Side-chain substitutions in a nanobody against a DUF4224 domain-containing protein

The target was the DUF4224 domain-containing protein from Chitiniphilus shinanonensis: MIRLDRERLREITGLQQRGAQVRWFKRHFGVELPCDQAGPILTEQAFEALVNKRCGIFAGAEGVQSARPRVHPRSR

The starting nanobody, numbered sequentially rather than by an antibody scheme, was: QVQLQESGGGLVQAGGSLRLSCAASGSTSGITFMGWYRQAPGKQREFVAISSRRAPFYAGSVKGRFTISRDNAKNTVYLQMNSLEPEDTAVYYCNVLTVGSAYWGQGTQVTVSA

Modelled complex:
């Protein structure tokens, strides 16, 4: 389990300051990450889980949405 | 709203290569991530790779074999798949994230024969 270092966090968020990075994750993923002197505390695996959650892919769920390769119908 | 058009799937022998493409159109200014998921028959759709504007991220099973790249000016993401194995057989779906929404392509079939 590998923690994202400063360079990876900067590449993801486009931001240098750790406080700004924490606010960025709140805005894009709805999570309030703990933070230390190296920045937000987040592993590569946890980041993948956040991306999956945004995509409607949930661990242990039947994945009705994930079994349907369609944009949610809004035009109806 | 974002519309996605995938291409590049097909049949290939084990050890071969394919390159997938996905072009986004519509309201593309808010795109944060572009990437790929895949779904084999009877399995849950799974993460393959995603790219921020600056950096790629890969599932462990494809690291070193697959390369994601992104042309931000064309809103297009590519997946170069090398050293393909039969277990890579799946429908591959383009995925795009904005701050508020996720968008999916129609899927393109990749079949790797032994």
């Amino acid at each position: 389990m590998i923690r994202l270092d400063r360079e990876r966090l900067r590449e993801i968020t486009g931001l240098q300051q750790r406080g700004a990075q924490v606010r960025w994750f709140k805005r894009h993923f709805g999570v309030e990450l703990p933070c230390d002197q190296a920045g937000p505390i987040l592993t590569e695996q946890a980041f993948e889980a956040l991306v999956n959650k945004r995509c409607g892919i949930f661990a242990g769920a039947e994945g009705v949405q994930s079994a349907r390769p369609r944009v949610h119908p809004r035009s109806r | 709203q974002v519309q996605l058009q995938e291409s590049g799937g097909g049949l290939v022998q084990a050890g071969g290569s394919l390159r997938l493409s996905c072009a986004a159109s519509g309201s593309t200014s808010g795109i944060t991530f572009m990437g790929w998921y895949r779904q084999a028959p009877g399995k849950q759709r799974e993460f393959v790779a995603i790219s921020s504007r600056r950096a790629p991220f890969y599932a462990g099973s494809v690291k070193g074999r697959f390369t994601i790249s992104r042309d931000n000016a064309k809103n297009t993401v590519y997946l170069q798949m090398n050293s393909l194995e039969p277990e890579d057989t799946a429908v591959y779906y383009c995925n795009v994230l904005t701050v508020g929404s996720a968008y999916w392509g129609q899927g393109t079939q990749v079949t790797v024969s032994a």

All structures and binding effects here are computed predictions, not measurements, and may be mistaken.

1. The first design, A55N/L97M/A102F, was predicted to be damaging. N55 in CDR2 still lay against target E11, M97 in CDR3 still met target R54 and C55, and nearby F102 leaned on target C55. The nanobody shifted, however, losing the salt bridge from its K63 to target E44 and hydrogen bonds to target R8 and F58. No single substitution could be blamed.

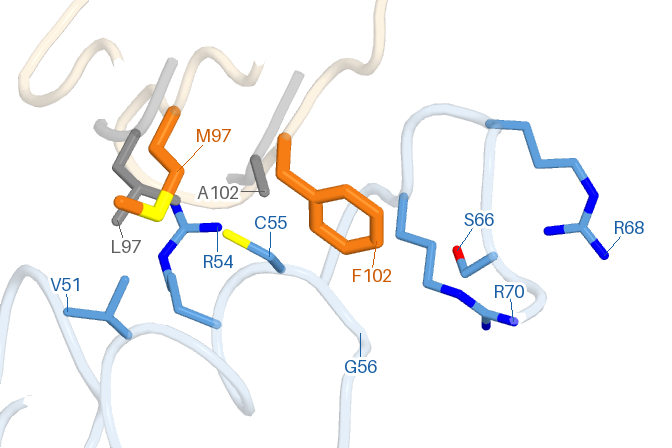
A102F and L97M near target R54 and C55, with old side chains in gray, new ones in orange and target residues in blue. Each close-up shows one of several predicted models, with close polar atoms joined by dashes; the text counts only contacts that most of the models share.

2. F57L/G100D was predicted to be tolerated, with little net change. In CDR2, F57 had rested against target R8, I12 and F47, whereas leucine settled against target E44, F47 and E48, suggesting that a smaller hydrophobic residue could serve here. D100 in CDR3, like the glycine, only grazed target R54. The parent sequence was kept.

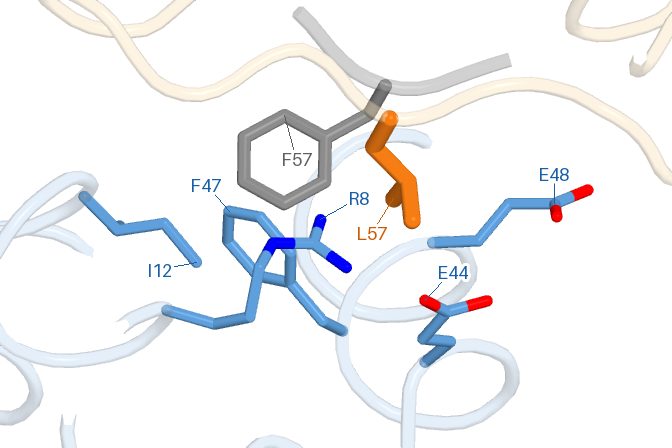
F57L among target R8, I12, E44, F47 and E48.

3. For A55L/F57L, the predicted effect was damaging. L57 made the same contacts as in the previous design, while L55 spread beyond target E11 to R8 and I12. The backbone of binder P56 lost its hydrogen bond to target R8. Since F57L had just appeared in a tolerated design, bulk at position 55 was the likelier problem.

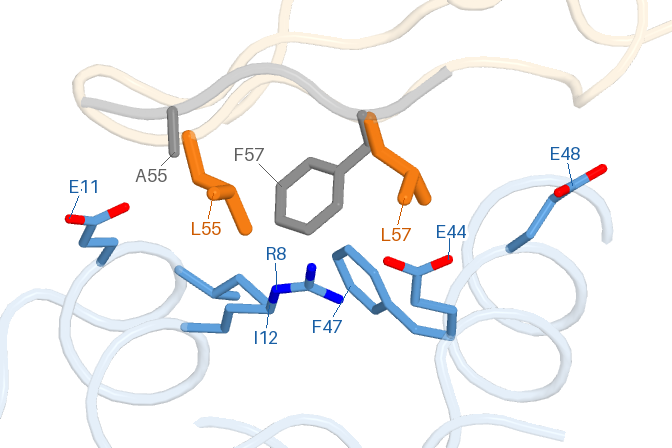
F57L and A55L beside target R8, E11, I12 and F47.

4. On its own, L97Y was predicted to be strongly damaging. The leucine had fitted against target R54 and C55, at the end of a helix. With tyrosine, the complex could not be modelled reliably, so there were no new contacts to inspect. A rigid aromatic ring may suit this spot poorly.

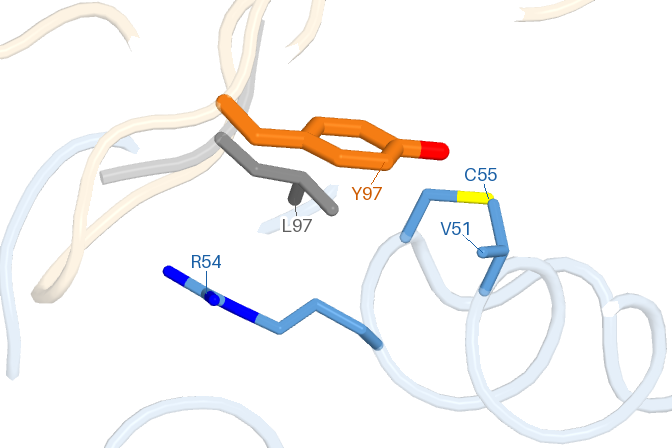
L97Y near target V51, R54 and C55.

5. S101W, in CDR3, was predicted to be advantageous. Serine had offered only a backbone hydrogen bond to target R54. Tryptophan kept that bond and also lay along R70, V71, H72 and P73 in the target's C-terminal tail. Its broad ring, well suited to covering valine and proline, plausibly explained the gain. This design became the parent sequence.

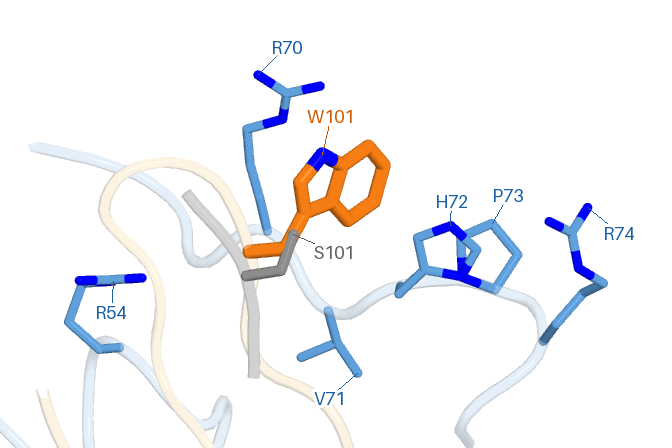
S101W with target R54 and the stretch from R70 to R74.

6. The CDR3 pair L97W/Y103T was predicted to be severely damaging. W97 reached target F29 as well as R54 and C55, but the nanobody moved and its W101 lost touch with target R70. T103 gave up the tyrosine's contact with target H72. Aromatic bulk at 97 was again suspect, although the threonine may have contributed.

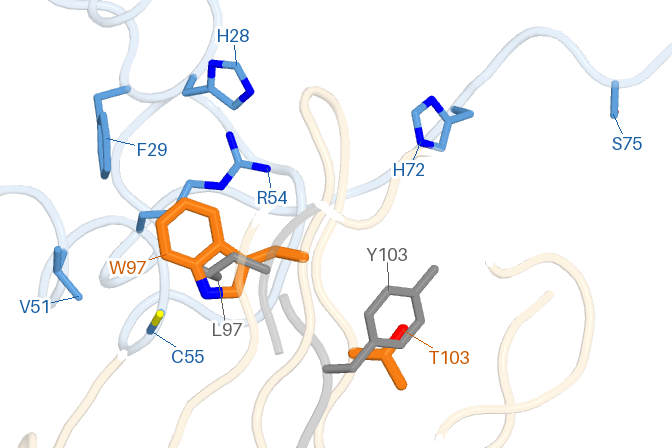
L97W and Y103T with target F29, R54, C55 and H72.

7. A strongly damaging effect was also predicted for W101Y/Y103V. Y101 only brushed target R54, losing the tryptophan's backbone bond and tail contacts, and V103 made no lasting contact where tyrosine had met target H72. Between them, binder A102 lost its backbone bonds to target R70 and H72. CDR3 appeared to have released the tail.

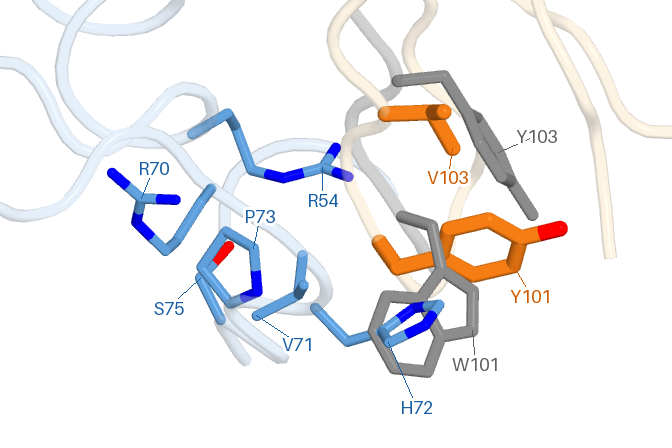
W101Y and Y103V near target R54, V71, H72 and P73.

8. P56S/A102V was predicted to be advantageous. S56 in CDR2 preserved the proline's backbone bond to target R8. Where A102 had paired with the target's tail, valine rested against target R54 and C55, and several tail contacts disappeared. Added hydrophobic contact at the helix end may have helped, but neither substitution was tested alone. Both entered the parent sequence.

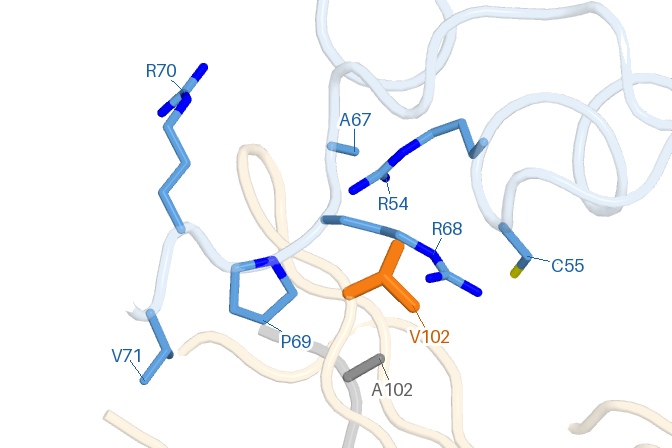
A102V between target R54 and C55 and the stretch from A67 to V71.

9. The prediction for W101G/V102R was strongly damaging. G101 retained the backbone bond to target R54, and R102 bonded to that residue's backbone while touching target C55. Yet the nanobody shifted, and its V99 lost contact with target H28 and a bond to target R54. A more flexible loop, or positive charge in an arginine-rich region, could have been responsible.

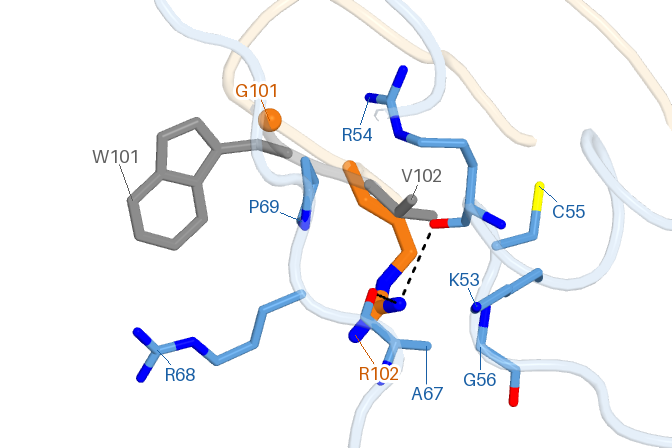
V102R and W101G near target K53, R54, C55 and R68.

10. In CDR2, R54K/A55S was predicted to be tolerated. Lysine kept the positive charge and lay against target E11 as the binder's arginine had. S55 added a hydrogen bond to target E11 without a clear benefit, perhaps because water can satisfy such polar groups equally well. The parent sequence stayed unchanged.

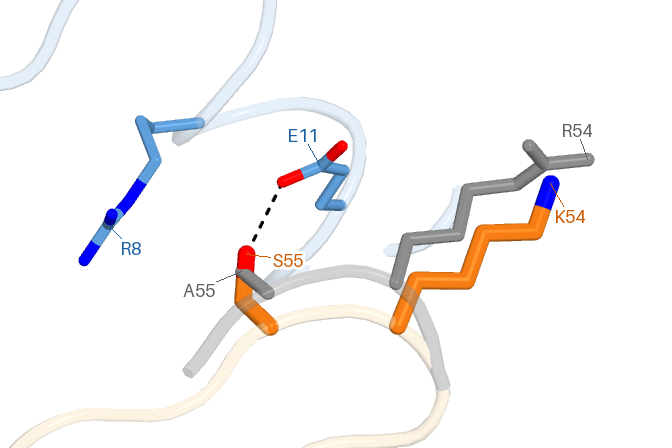
A55S and R54K beside target R8 and E11.

11. L97M/V102Q was predicted to be heavily damaging. M97 kept the leucine's partners, target R54 and C55. Q102 still touched target C55, but exchanged the valine's close fit against target R54 for a bond to its backbone. As with R102, that bond accompanied a worse result, hinting that a compact nonpolar residue suited 102, though the methionine could share the blame.

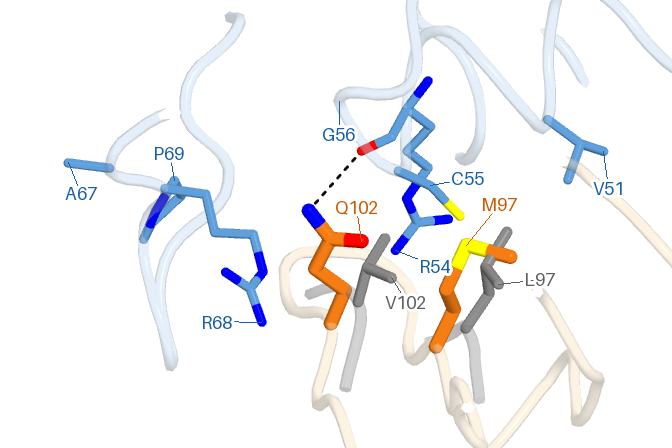
V102Q and L97M around target V51, R54 and C55.

12. The triple substitution L97W/G100N/W101S was predicted to be strongly damaging. W97 added contacts with target F29 and V51, N100 remained marginal, and S101 lost the backbone bond to target R54. The design undid the earlier gain at 101 and brought back a suspect ring at 97, so either could have mattered.

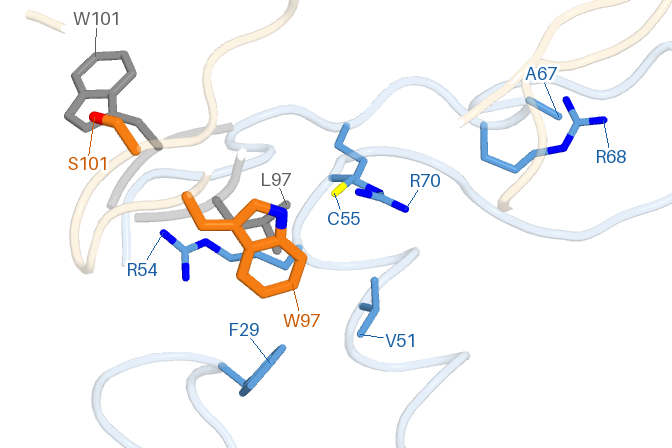
L97W and W101S near target F29, V51, R54 and C55.

13. With F57W/T98L, the predicted outcome was damaging. W57 kept the phenylalanine's contacts with target R8, I12 and F47 but lost target E44. In CDR3, L98 preserved the threonine's backbone bond to target R54, while neighboring V99 lost its own. The larger ring gained no new partner, though the cost could have arisen in either loop.

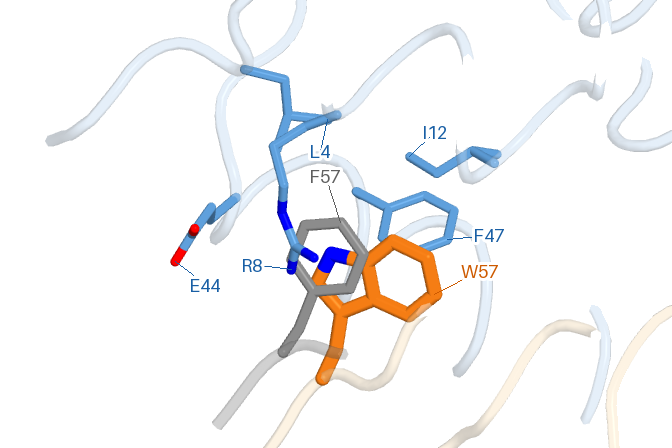
F57W among target R8, I12, E44 and F47.

14. F57N/G100W was likewise predicted to be damaging. Of the phenylalanine's partners, N57 retained only target F47, and W100, despite its size, merely skimmed target R54 and R70. New bonds elsewhere, including one from binder T32 to target H28, did not compensate. A small polar residue probably covered the hydrophobic patch at 57 poorly.

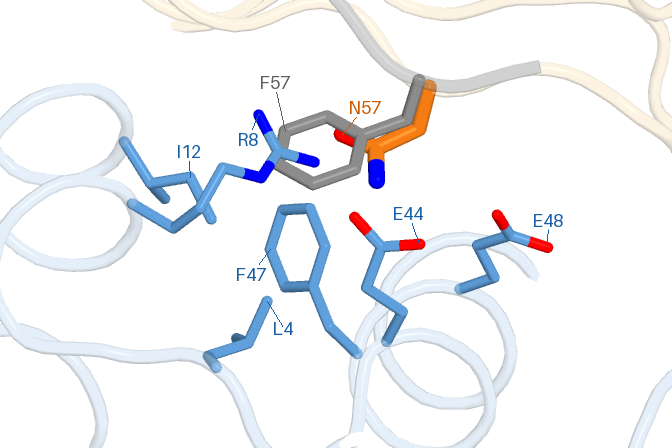
F57N with target R8, I12, E44 and F47.

15. The single CDR1 substitution F33R was predicted to be severely damaging. Phenylalanine had sat against a hydrophobic cluster of target I12, W24, F29 and F47. Arginine kept only W24 and F29 of these and brought its charge close to target R54. Repulsion, and the cost of placing a charge among nonpolar groups, were plausible causes.

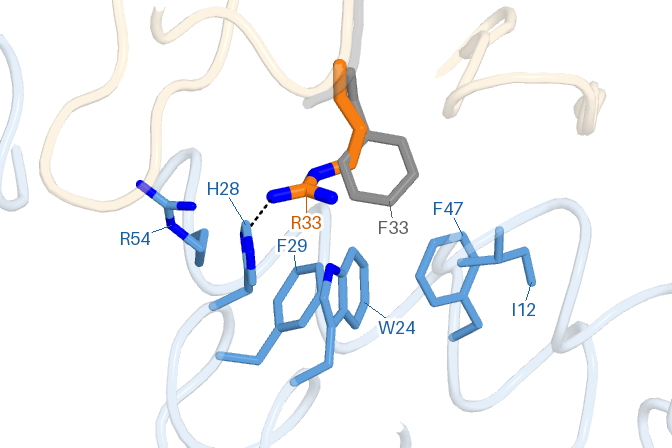
F33R amid target I12, W24, F29, F47 and R54.

16. F33L/A55G/F57L was predicted to be advantageous. L33 scarcely reached target F29, which suggested that the trouble with R33 had been charge more than lost contact. G55 formed a backbone-to-backbone bond with target E11 in place of the alanine's side-chain contact, and L57 again lay against target E44, F47 and E48. Binder T32 also bonded to target H28. Smaller side chains may have let the loops settle closer, though none could take sole credit. All three joined the parent sequence.

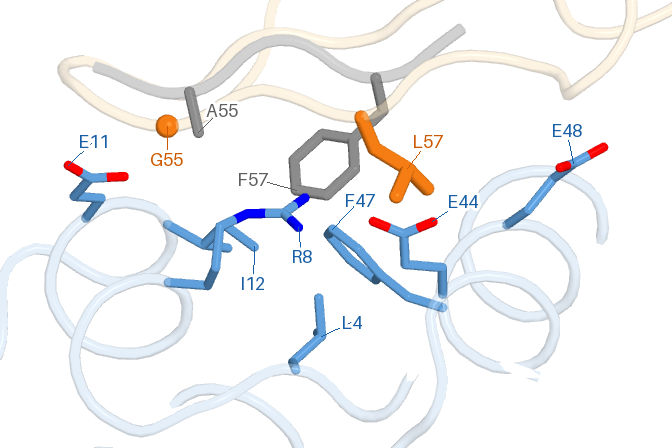
F57L and A55G with target R8, E11, I12, E44, F47 and E48.

17. G100H/Y103F was predicted to be tolerated, leaving things about level. Unlike the glycine, H100 touched target R76 and hydrogen-bonded to it. F103 lost the tyrosine's contacts with target H72 and S75, and binder Q1 and W101 also parted from target H72. Gains and losses along the tail may have cancelled, and the parent sequence was retained.

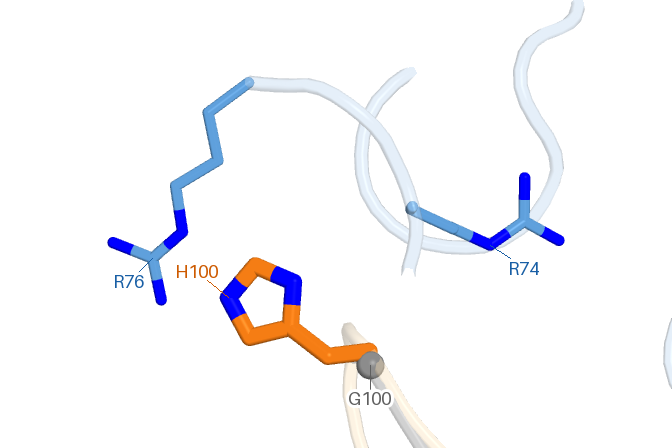
G100H beside target R74 and R76.

18. For L57R alone, the prediction was strongly damaging. Leucine had lain against target E44, F47 and E48, but arginine yielded no trustworthy model of the complex. Nearby glutamates might seem to invite a positive charge, yet this site also held target F47 and R8, and it apparently favored a hydrophobic occupant.

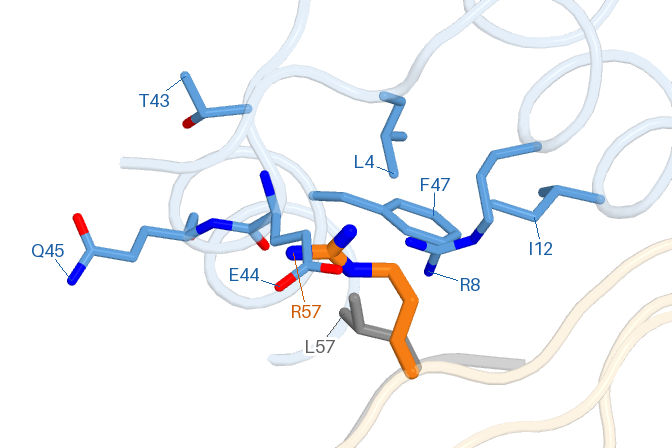
L57R, overlaid on the parent sequence's pose, near target R8, E44 and F47.

19. Y103L was predicted to be tolerated, with no clear gain or loss. Leucine lacked the tyrosine's contacts with target H72 and S75, while binder F47 and I50 gained contact with target V51. The tyrosine therefore seemed dispensable, making W101Y the likelier culprit in design 7. The parent sequence was kept.

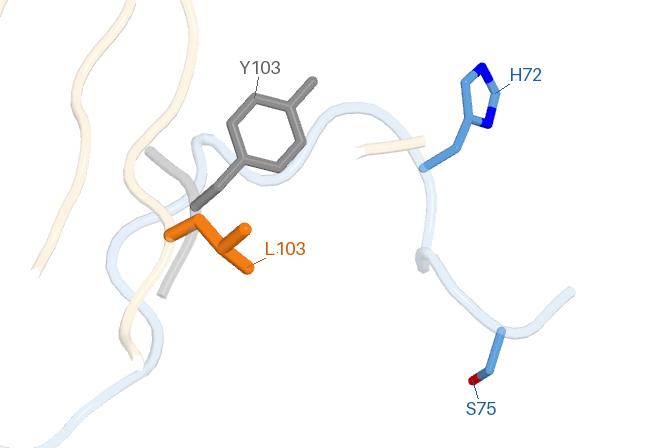
Y103L near target H72 and S75.

The best overall was design 16, which carried F33L/A55G/P56S/F57L/S101W/A102V. Its modelled interface was confident, and it was predicted to bind far better than the starting nanobody.

Its sequence was: QVQLQESGGGLVQAGGSLRLSCAASGSTSGITLMGWYRQAPGKQREFVAISSRRGSLYAGSVKGRFTISRDNAKNTVYLQMNSLEPEDTAVYYCNVLTVGWVYWGQGTQVTVSA

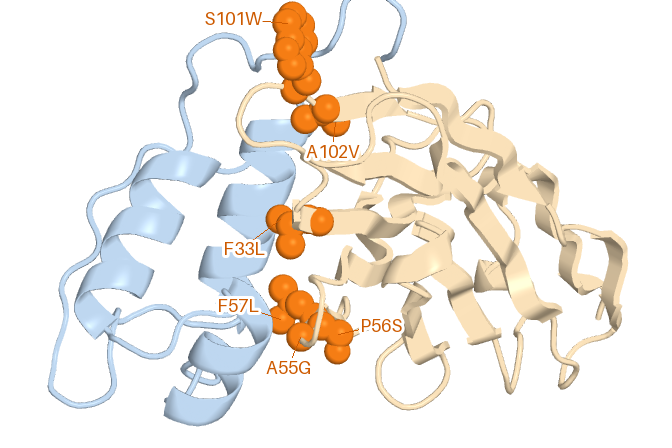
The final complex, with the target in pale blue, the nanobody in pale orange and side chains that differ from the start as orange spheres.

For this target, the predictions favored a CDR3 gripping the helix end at target R54 and C55, with leucine at 97, valine at 102 and backbone bonds from 98 and 101. Tryptophan at 101 gave the clearest individual gain and could reach the target's tail, although those contacts varied between models. Positions 100 and 103 appeared more forgiving.

In CDR2, the predictions favored a small residue at 55, backbone bonds to target R8 and E11, and leucine or phenylalanine at 57 against target F47. Position 33 did best with a nonpolar residue. The unchanged framework supplied further contacts, including Y37 with target N52, C55 and I57, and K63 with target E44.

The predictions argued most directly against arginine at 33 or 57 and tyrosine at 97. Less certainly, because other substitutions came with them, they disfavored other replacements of L97 or W101, bulk at 55 and long polar side chains at 102.